Stepwise changes to a nanobody designed against endoribonuclease YbeY

The target is endoribonuclease YbeY from a Gammaproteobacteria bacterium.

Target sequence: MKIAAEIQFASSSQDLPSESDIEDWIRETLCEGGRDRAELTIRVVDEEEITSLNSRYRHCNSPTDVLAFPHQLPGEIETDLLGDVVVCAGVVNEQAIKYQVDRQAHWARIIAHGILHLLGFDHEQPQSTLVMETAESAILSRLGLRHPELHGHAS

Starting nanobody, numbered sequentially along the chain: QVQLVESGGGLVQAGGSLRLSCAASGSTSDYYDLGWYRQAPGKQRELVATINIFGAIYYADSVKGRFTISRDNAKNTVYLQMNSLKPEDTAVYYCRHDDLSGDGGDGYWGQGTQVTVSS

All structures and effects on binding described here are computed predictions, not laboratory measurements.

The first mutant swaps Asn52 to Gly and Tyr59 to Gln, both in the binder's CDR2. Asn52 hydrogen-bonds to target Thr41 and Asp84, while Tyr59 only grazes target Glu39. This mutant is predicted to bind the target worse. Gly52 holds no steady contact and Gln59 still grazes Glu39, so the lost hydrogen bonds are the likelier cause.

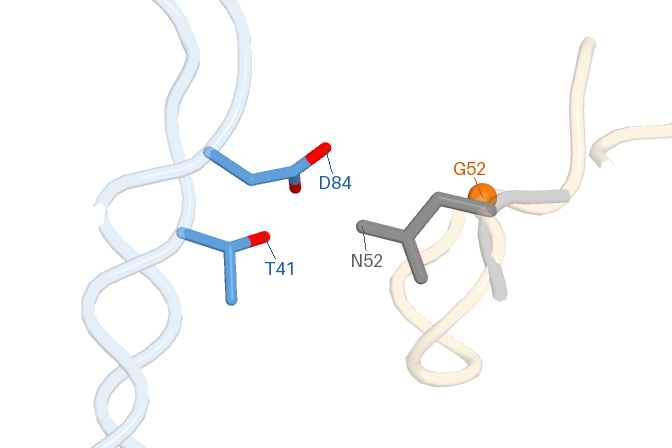
Asn52 to Gly near target Thr41 and Asp84, with the old side chain gray, the new one orange and target residues blue. Only one of the repeated predictions is pictured each time, with dashes for its possible hydrogen bonds; the description keeps to bonds found in a majority of the models.

The next swaps are Tyr58 to Phe in CDR2 and Ser101 to Tyr in CDR3. Tyr58 packs against target Glu39 and Leu81 and hydrogen-bonds to Thr79; Ser101 brushes target Tyr57. In silico, affinity is on par with the starting design, which is retained. Phe58 keeps the packing without the hydrogen bond, and Tyr101 lies against target Arg56 and Tyr57, bonding to their backbone. The Tyr58 hydroxyl may be dispensable, or the swaps may offset each other.

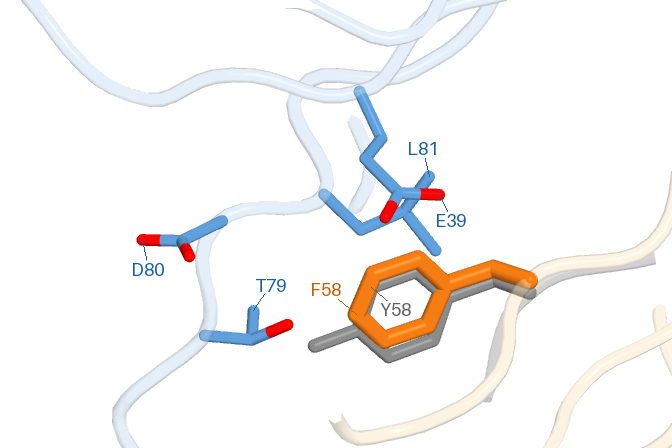
Tyr58 to Phe, with target Glu39, Thr79, Asp80 and Leu81.

Another mutant combines Tyr31 to Ile and Asp33 to Asn in CDR1 with Asp99 to Glu and Asp106 to Pro in CDR3. Tyr31 makes a backbone hydrogen bond to target Tyr57, Asp33 sits near the like charge of target Asp84, Asp99 grazes Tyr57, and Asp106 has no steady partner. The modelled complex appears as stable as the starting one, which stays. Asn33 removes the charge clash and bonds to target His71, but Ile31 retains only slight contact, so gain and loss may cancel.

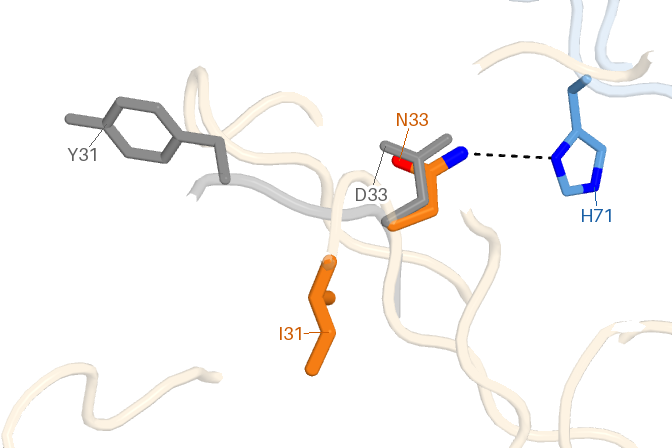
Tyr31 to Ile and Asp33 to Asn, with target His71 and the old binder laid onto the new pose.

Asn52 to His, Tyr58 to His, Leu100 to Tyr and Asp106 to Ala are tried together. Asn52 and Tyr58 hold the target's strands around Asp84 and Glu39, CDR3 Leu100 rests on target Tyr57 and Phe69, and Asp106 is free. The predicted effect on binding is strongly negative. The histidines bond to Asp84 and Glu39, but His58 leaves target Leu81, Tyr100 leaves Phe69, and binder Lys64 loses its salt bridge to Glu39. Lost hydrophobic packing may matter, though no swap can be singled out.

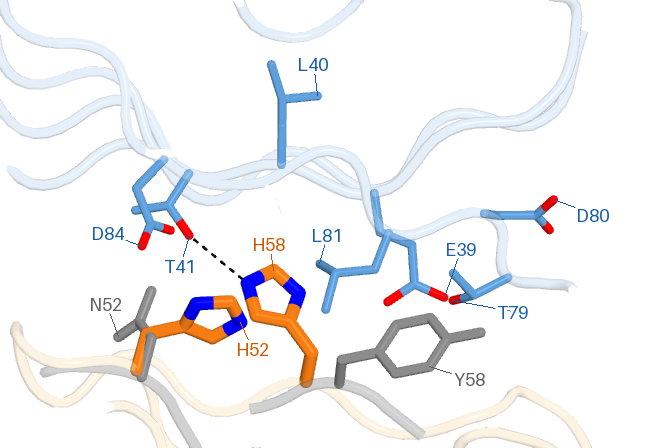
Tyr58 to His and Asn52 to His, with target residues including Glu39, Thr41, Leu81 and Asp84.

The following mutant carries Phe54 to Ser, Tyr58 to Phe, Arg96 to Leu and Ser101 to Ile. Phe54, in CDR2, nestles among target Arg43, Leu53, Asp84 and Val86, and its backbone bonds to Gln8. Tyr58 covers target Leu81, CDR3 Arg96 touches target Leu73, and Ser101 brushes Tyr57. The mutant is expected to bind far worse. It has no reliable pose, and the loss of the well-surrounded Phe54 ring is one plausible cause.

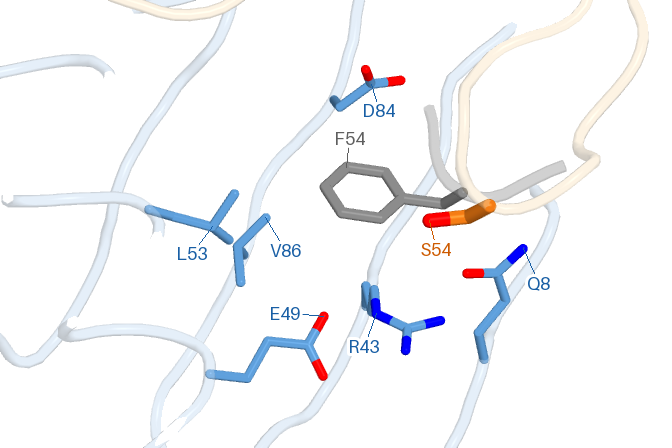
Phe54 to Ser laid onto the earlier pose, with target residues including Arg43, Leu53 and Val86.

Tyr58 to Ile alone replaces the ring that meets target Glu39, Thr79 and Leu81. In silico, affinity declines sharply relative to the starting design. Ile58 reaches only Glu39, and the salt bridge from binder Lys64 disappears. Since Phe was tolerated in an earlier mutant, a broad ring seems to suit this surface better than a short, branched side chain.

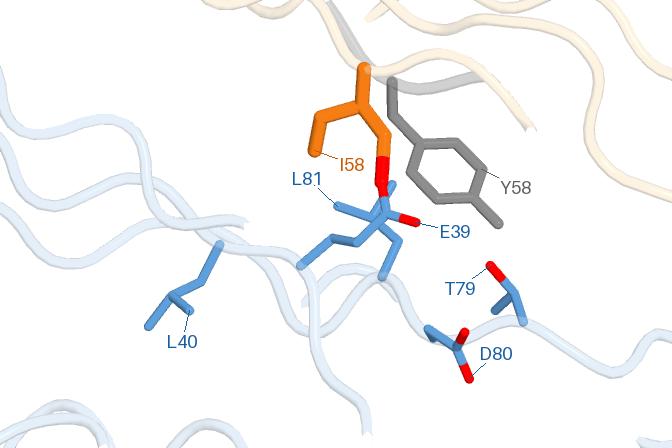
Tyr58 to Ile, with target residues including Glu39, Thr79 and Leu81.

Asp30 to Trp in CDR1 is paired with Phe54 to His. Asp30 forms a salt bridge with Arg56 on a target helix, and Phe54 fills the site by target Leu53 and Val86. With these swaps, the modelled complex appears far less stable. The binder cannot be placed with confidence, and either the bulky Trp or the more polar His could be responsible.

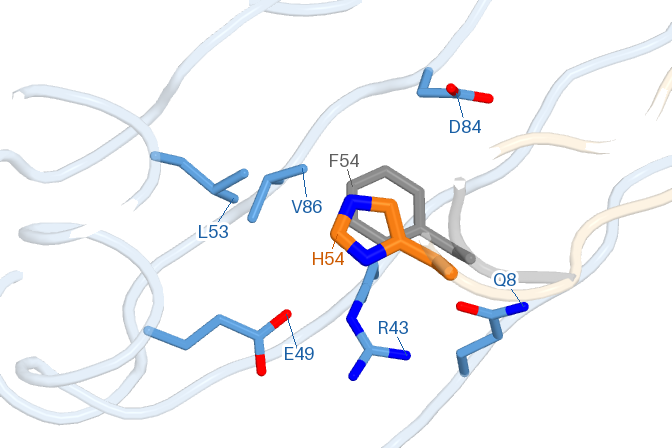
Phe54 to His, with target residues including Arg43, Leu53, Asp84 and Val86.

Phe54 to His is next combined with Ser101 to Arg, changing the ring beside target Leu53 and the light touch on target Tyr57. The expected effect on binding is strongly negative. No dependable pose emerges. His54 is common to this mutant and the previous one, suggesting that a smaller, polar ring suits the site poorly.

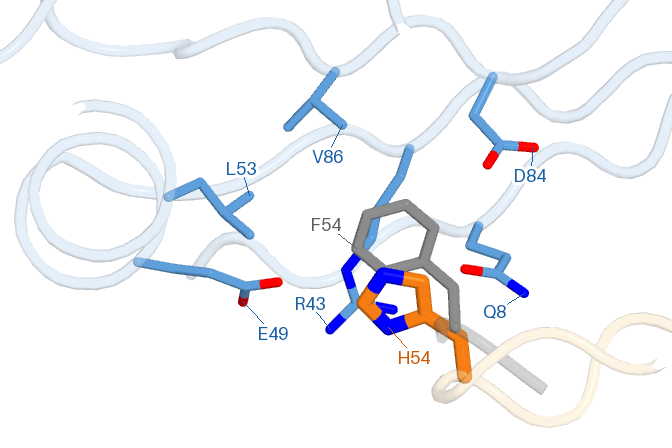
Phe54 to His laid onto the earlier pose, with target residues including Arg43, Leu53 and Val86.

Ala56 to Tyr enlarges a CDR2 residue that touches target Thr41. This mutant is predicted to bind about equally well and is not kept. Tyr56 lies against target Glu6 and hydrogen-bonds to Glu39. The position evidently has room for a ring, but these polar contacts may do little more than replace water.

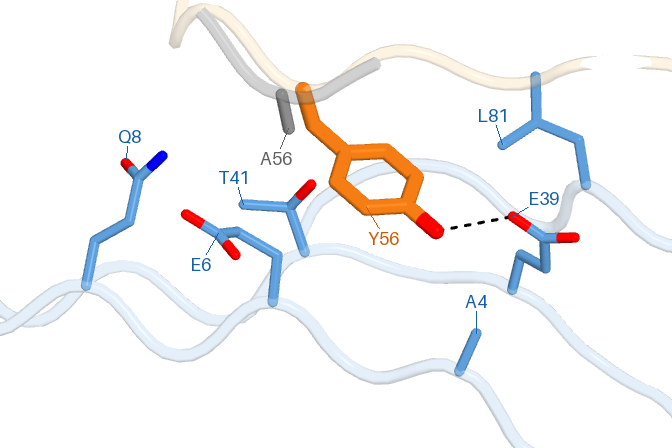
Ala56 to Tyr, with target residues including Glu6, Glu39 and Thr41.

Asp30 to Pro, Phe54 to Met, Leu100 to Ile and Gly102 to Leu come together. Asp30 pairs with target Arg56, Phe54 sits by Leu53, Leu100 touches Tyr57 and Phe69, and Gly102 has no steady contact. In silico, affinity falls far below that of the starting design. The pose is unresolved. Flexible Met may be a poor substitute for a flat ring, but the other swaps could contribute.

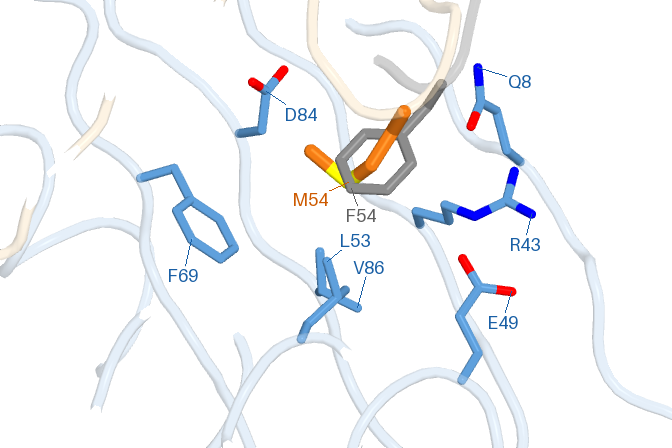
Phe54 to Met, with target residues including Arg43, Leu53, Phe69 and Val86.

Phe54 to Gly alone removes the side chain lodged among target Arg43, Leu53, Asp84 and Val86. The modelled complex appears far less stable than the starting one. This single swap leaves no credible pose, which points to Phe54 as an anchor, probably because it buries a partly hydrophobic hollow between the target's helix and strands.

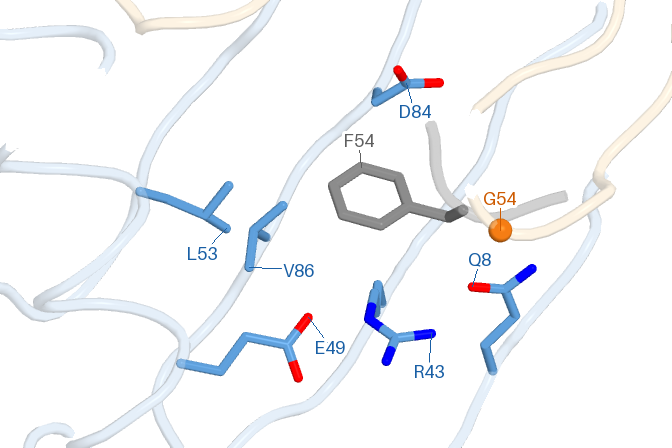
Phe54 to Gly laid onto the earlier pose, with target residues including Arg43, Leu53 and Val86.

Leu100 to Phe alters the CDR3 residue resting on target Tyr57 and Phe69. The predicted effect on binding is positive, and this becomes the best design so far. Phe100 keeps both contacts and adds target Pro70, while binder Tyr32 now meets target Tyr57 and Asp84. A nonpolar ring likely fits this aromatic patch more fully than Leu.

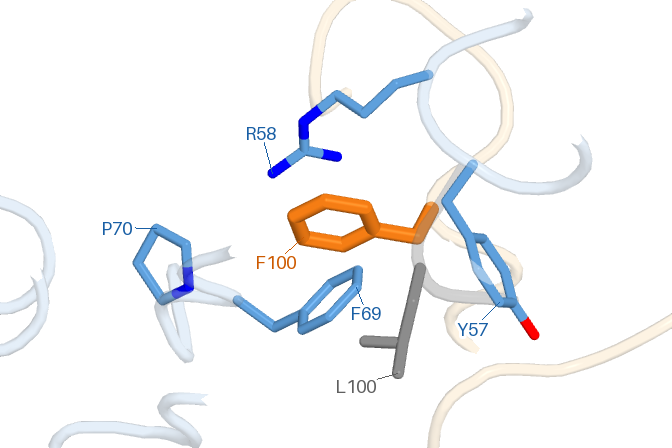
Leu100 to Phe, with target Tyr57, Arg58, Phe69 and Pro70.

On that background come Asp30 to Gly and Tyr31 to Ile. Asp30 leans on target Arg56 and forms a salt bridge with it, and the Tyr31 backbone bonds to target Tyr57. The mutant is predicted to bind better, and both swaps are carried forward. Ile31 keeps the backbone bond, while Gly30 gives up the salt bridge and only skims Tyr57. The contacts do not explain the gain.

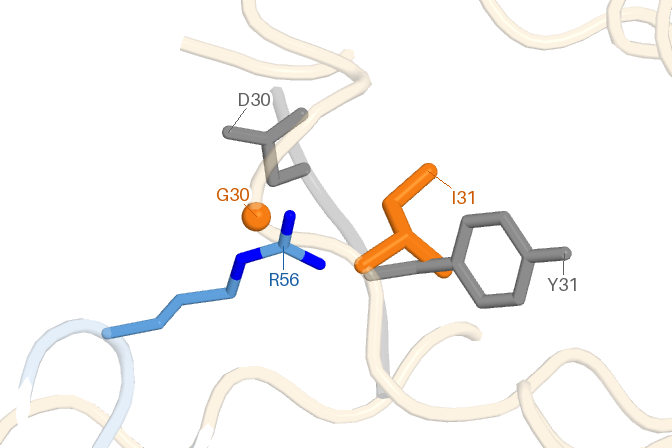
Asp30 to Gly and Tyr31 to Ile, with target Arg56.

Ile53 to Leu and Ile57 to Thr change CDR2, where Ile53 packs against target Tyr57 and Ile57 grazes target Glu6. In silico, affinity declines relative to the best design so far. Both new residues keep the same partners, and although framework Tyr37 loses a hydrogen bond to target His71, other contacts form, leaving the cause unclear.

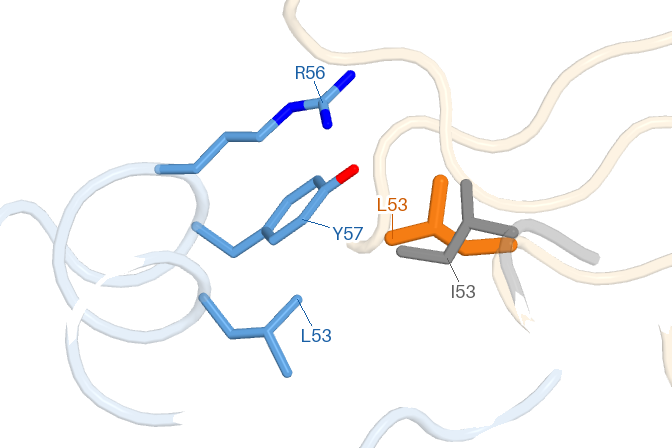
Ile53 to Leu, with target Leu53, Arg56 and Tyr57.

The next mutant has Gly30 to Leu, Phe54 to Trp, Tyr58 to Ser and Asp103 to Phe. Gly30 skims target Tyr57, Phe54 occupies its hollow, Tyr58 spans target Glu39, Thr79 and Leu81, and CDR3 Asp103 is unengaged. The modelled complex appears far less stable than the best design so far. Trp54 stays in the hollow but loses the backbone bond to target Gln8, Ser58 still reaches Glu39 and Leu81, and binder Ile31 and Ile53 let go of Tyr57. An oversized anchor or the missing ring at 58 could be to blame.

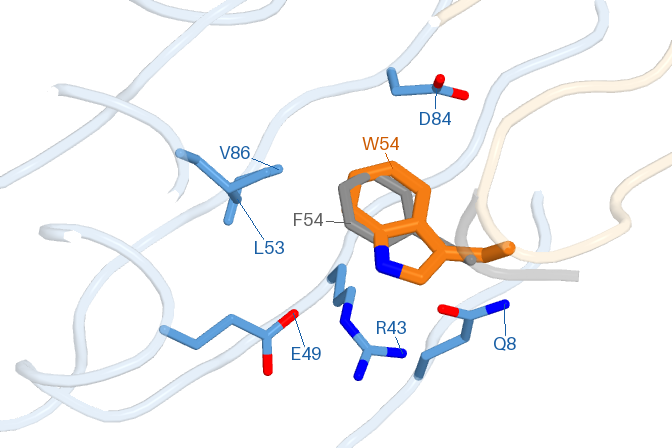
Phe54 to Trp, with target residues including Gln8, Arg43, Leu53 and Val86.

Asn52 to Ser alone shortens the side chain that hydrogen-bonds to target Asp84. The computed effect on binding is strongly negative. Ser52 hardly reaches Asp84. Taken with the Gly and His mutants, this suggests that the site needs both the length and the compact shape of the Asn amide.

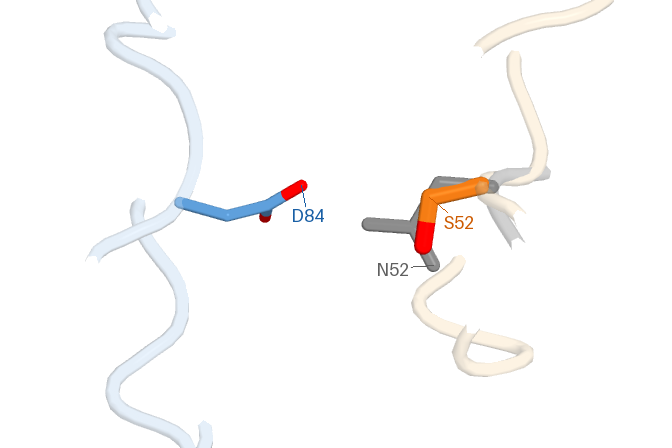
Asn52 to Ser, with target Asp84.

Asp33 to Tyr in CDR1 accompanies Asp98 to Glu, Asp99 to Ser and Ser101 to Asp in CDR3. Asp33 and Asp98 graze target His71 and Gln72, respectively, and the other two have no steady contacts. This mutant is predicted to bind better and becomes the best design so far. Tyr33 packs against target Phe69, His71 and Asp84, bonding to Asp84 and the Phe69 backbone. Glu98 bonds to His71 and the Gln72 backbone, Asp101 bonds to target His59, and Ser99 stays free. Longer side chains at 33 and 98 seem to close gaps, though the credit cannot be divided among the swaps.

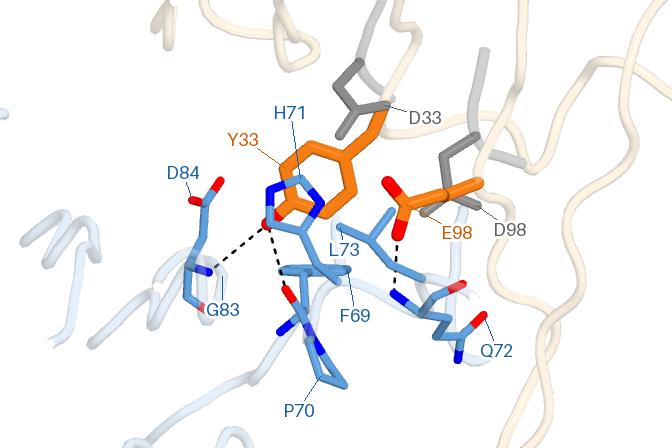
Asp33 to Tyr and Asp98 to Glu, with target residues including Phe69, His71, Gln72 and Asp84.

Phe100 to Leu is paired with Asp103 to Thr. Phe100 covers target Tyr57, Phe69 and Pro70, and Asp103 lies near the like charge of target Glu124. In silico, affinity drops below that of the best design so far. Thr103 removes the repulsion, but Leu100 shifts toward target Gln72, leaving Tyr57 and Pro70, and binder Tyr33 loses packing. This fits the earlier preference for Phe at 100.

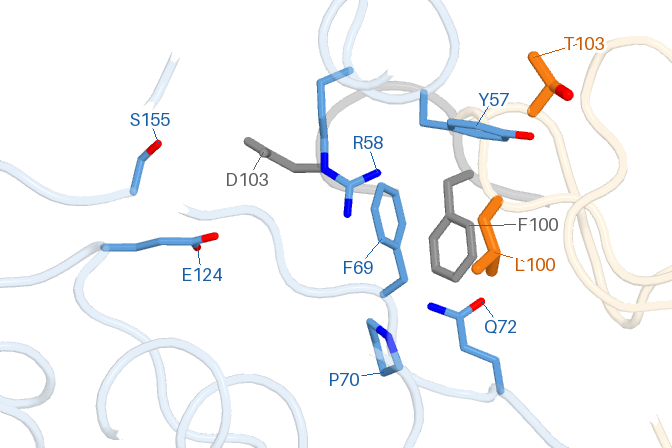
Phe100 to Leu and Asp103 to Thr, with target residues including Tyr57, Phe69, Pro70 and Glu124.

The overall best design carries Asp30 to Gly, Tyr31 to Ile, Asp33 to Tyr, Asp98 to Glu, Asp99 to Ser, Leu100 to Phe and Ser101 to Asp. It is predicted to bind far better than the start, with a confidently modelled interface.

Final sequence: QVQLVESGGGLVQAGGSLRLSCAASGSTSGIYYLGWYRQAPGKQRELVATINIFGAIYYADSVKGRFTISRDNAKNTVYLQMNSLKPEDTAVYYCRHESFDGDGGDGYWGQGTQVTVSS

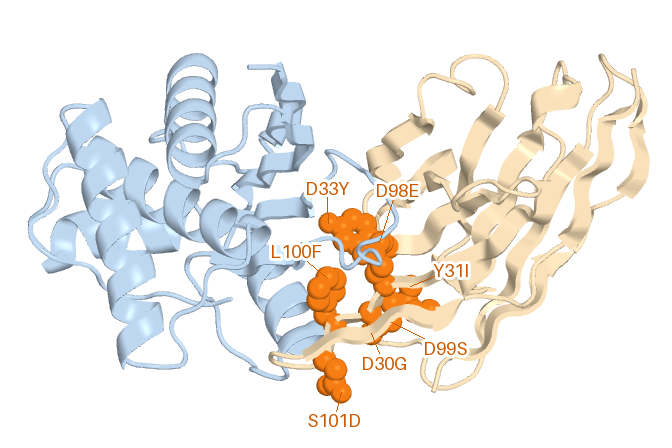
The final complex, with the target pale blue, the binder pale orange and side chains that differ from the start as orange spheres.

For this target, the predictions favor a binder with well-fitted aromatic side chains: Phe54 by target Arg43 and Leu53, Phe100 on target Tyr57, Phe69 and Pro70, and Tyr or perhaps Phe at 58 over target Leu81. They also favor Asn52 as a hydrogen-bond donor to target Asp84 and, as a group, Tyr33, Glu98 and Asp101 against target Asp84, His71 and His59. The salt bridge to target Arg56 appears dispensable, and extra bulk at binder position 56 brings no predicted gain. The predictions argue against replacing Phe54 or Asn52, removing the large ring at 58, or returning to Leu at 100.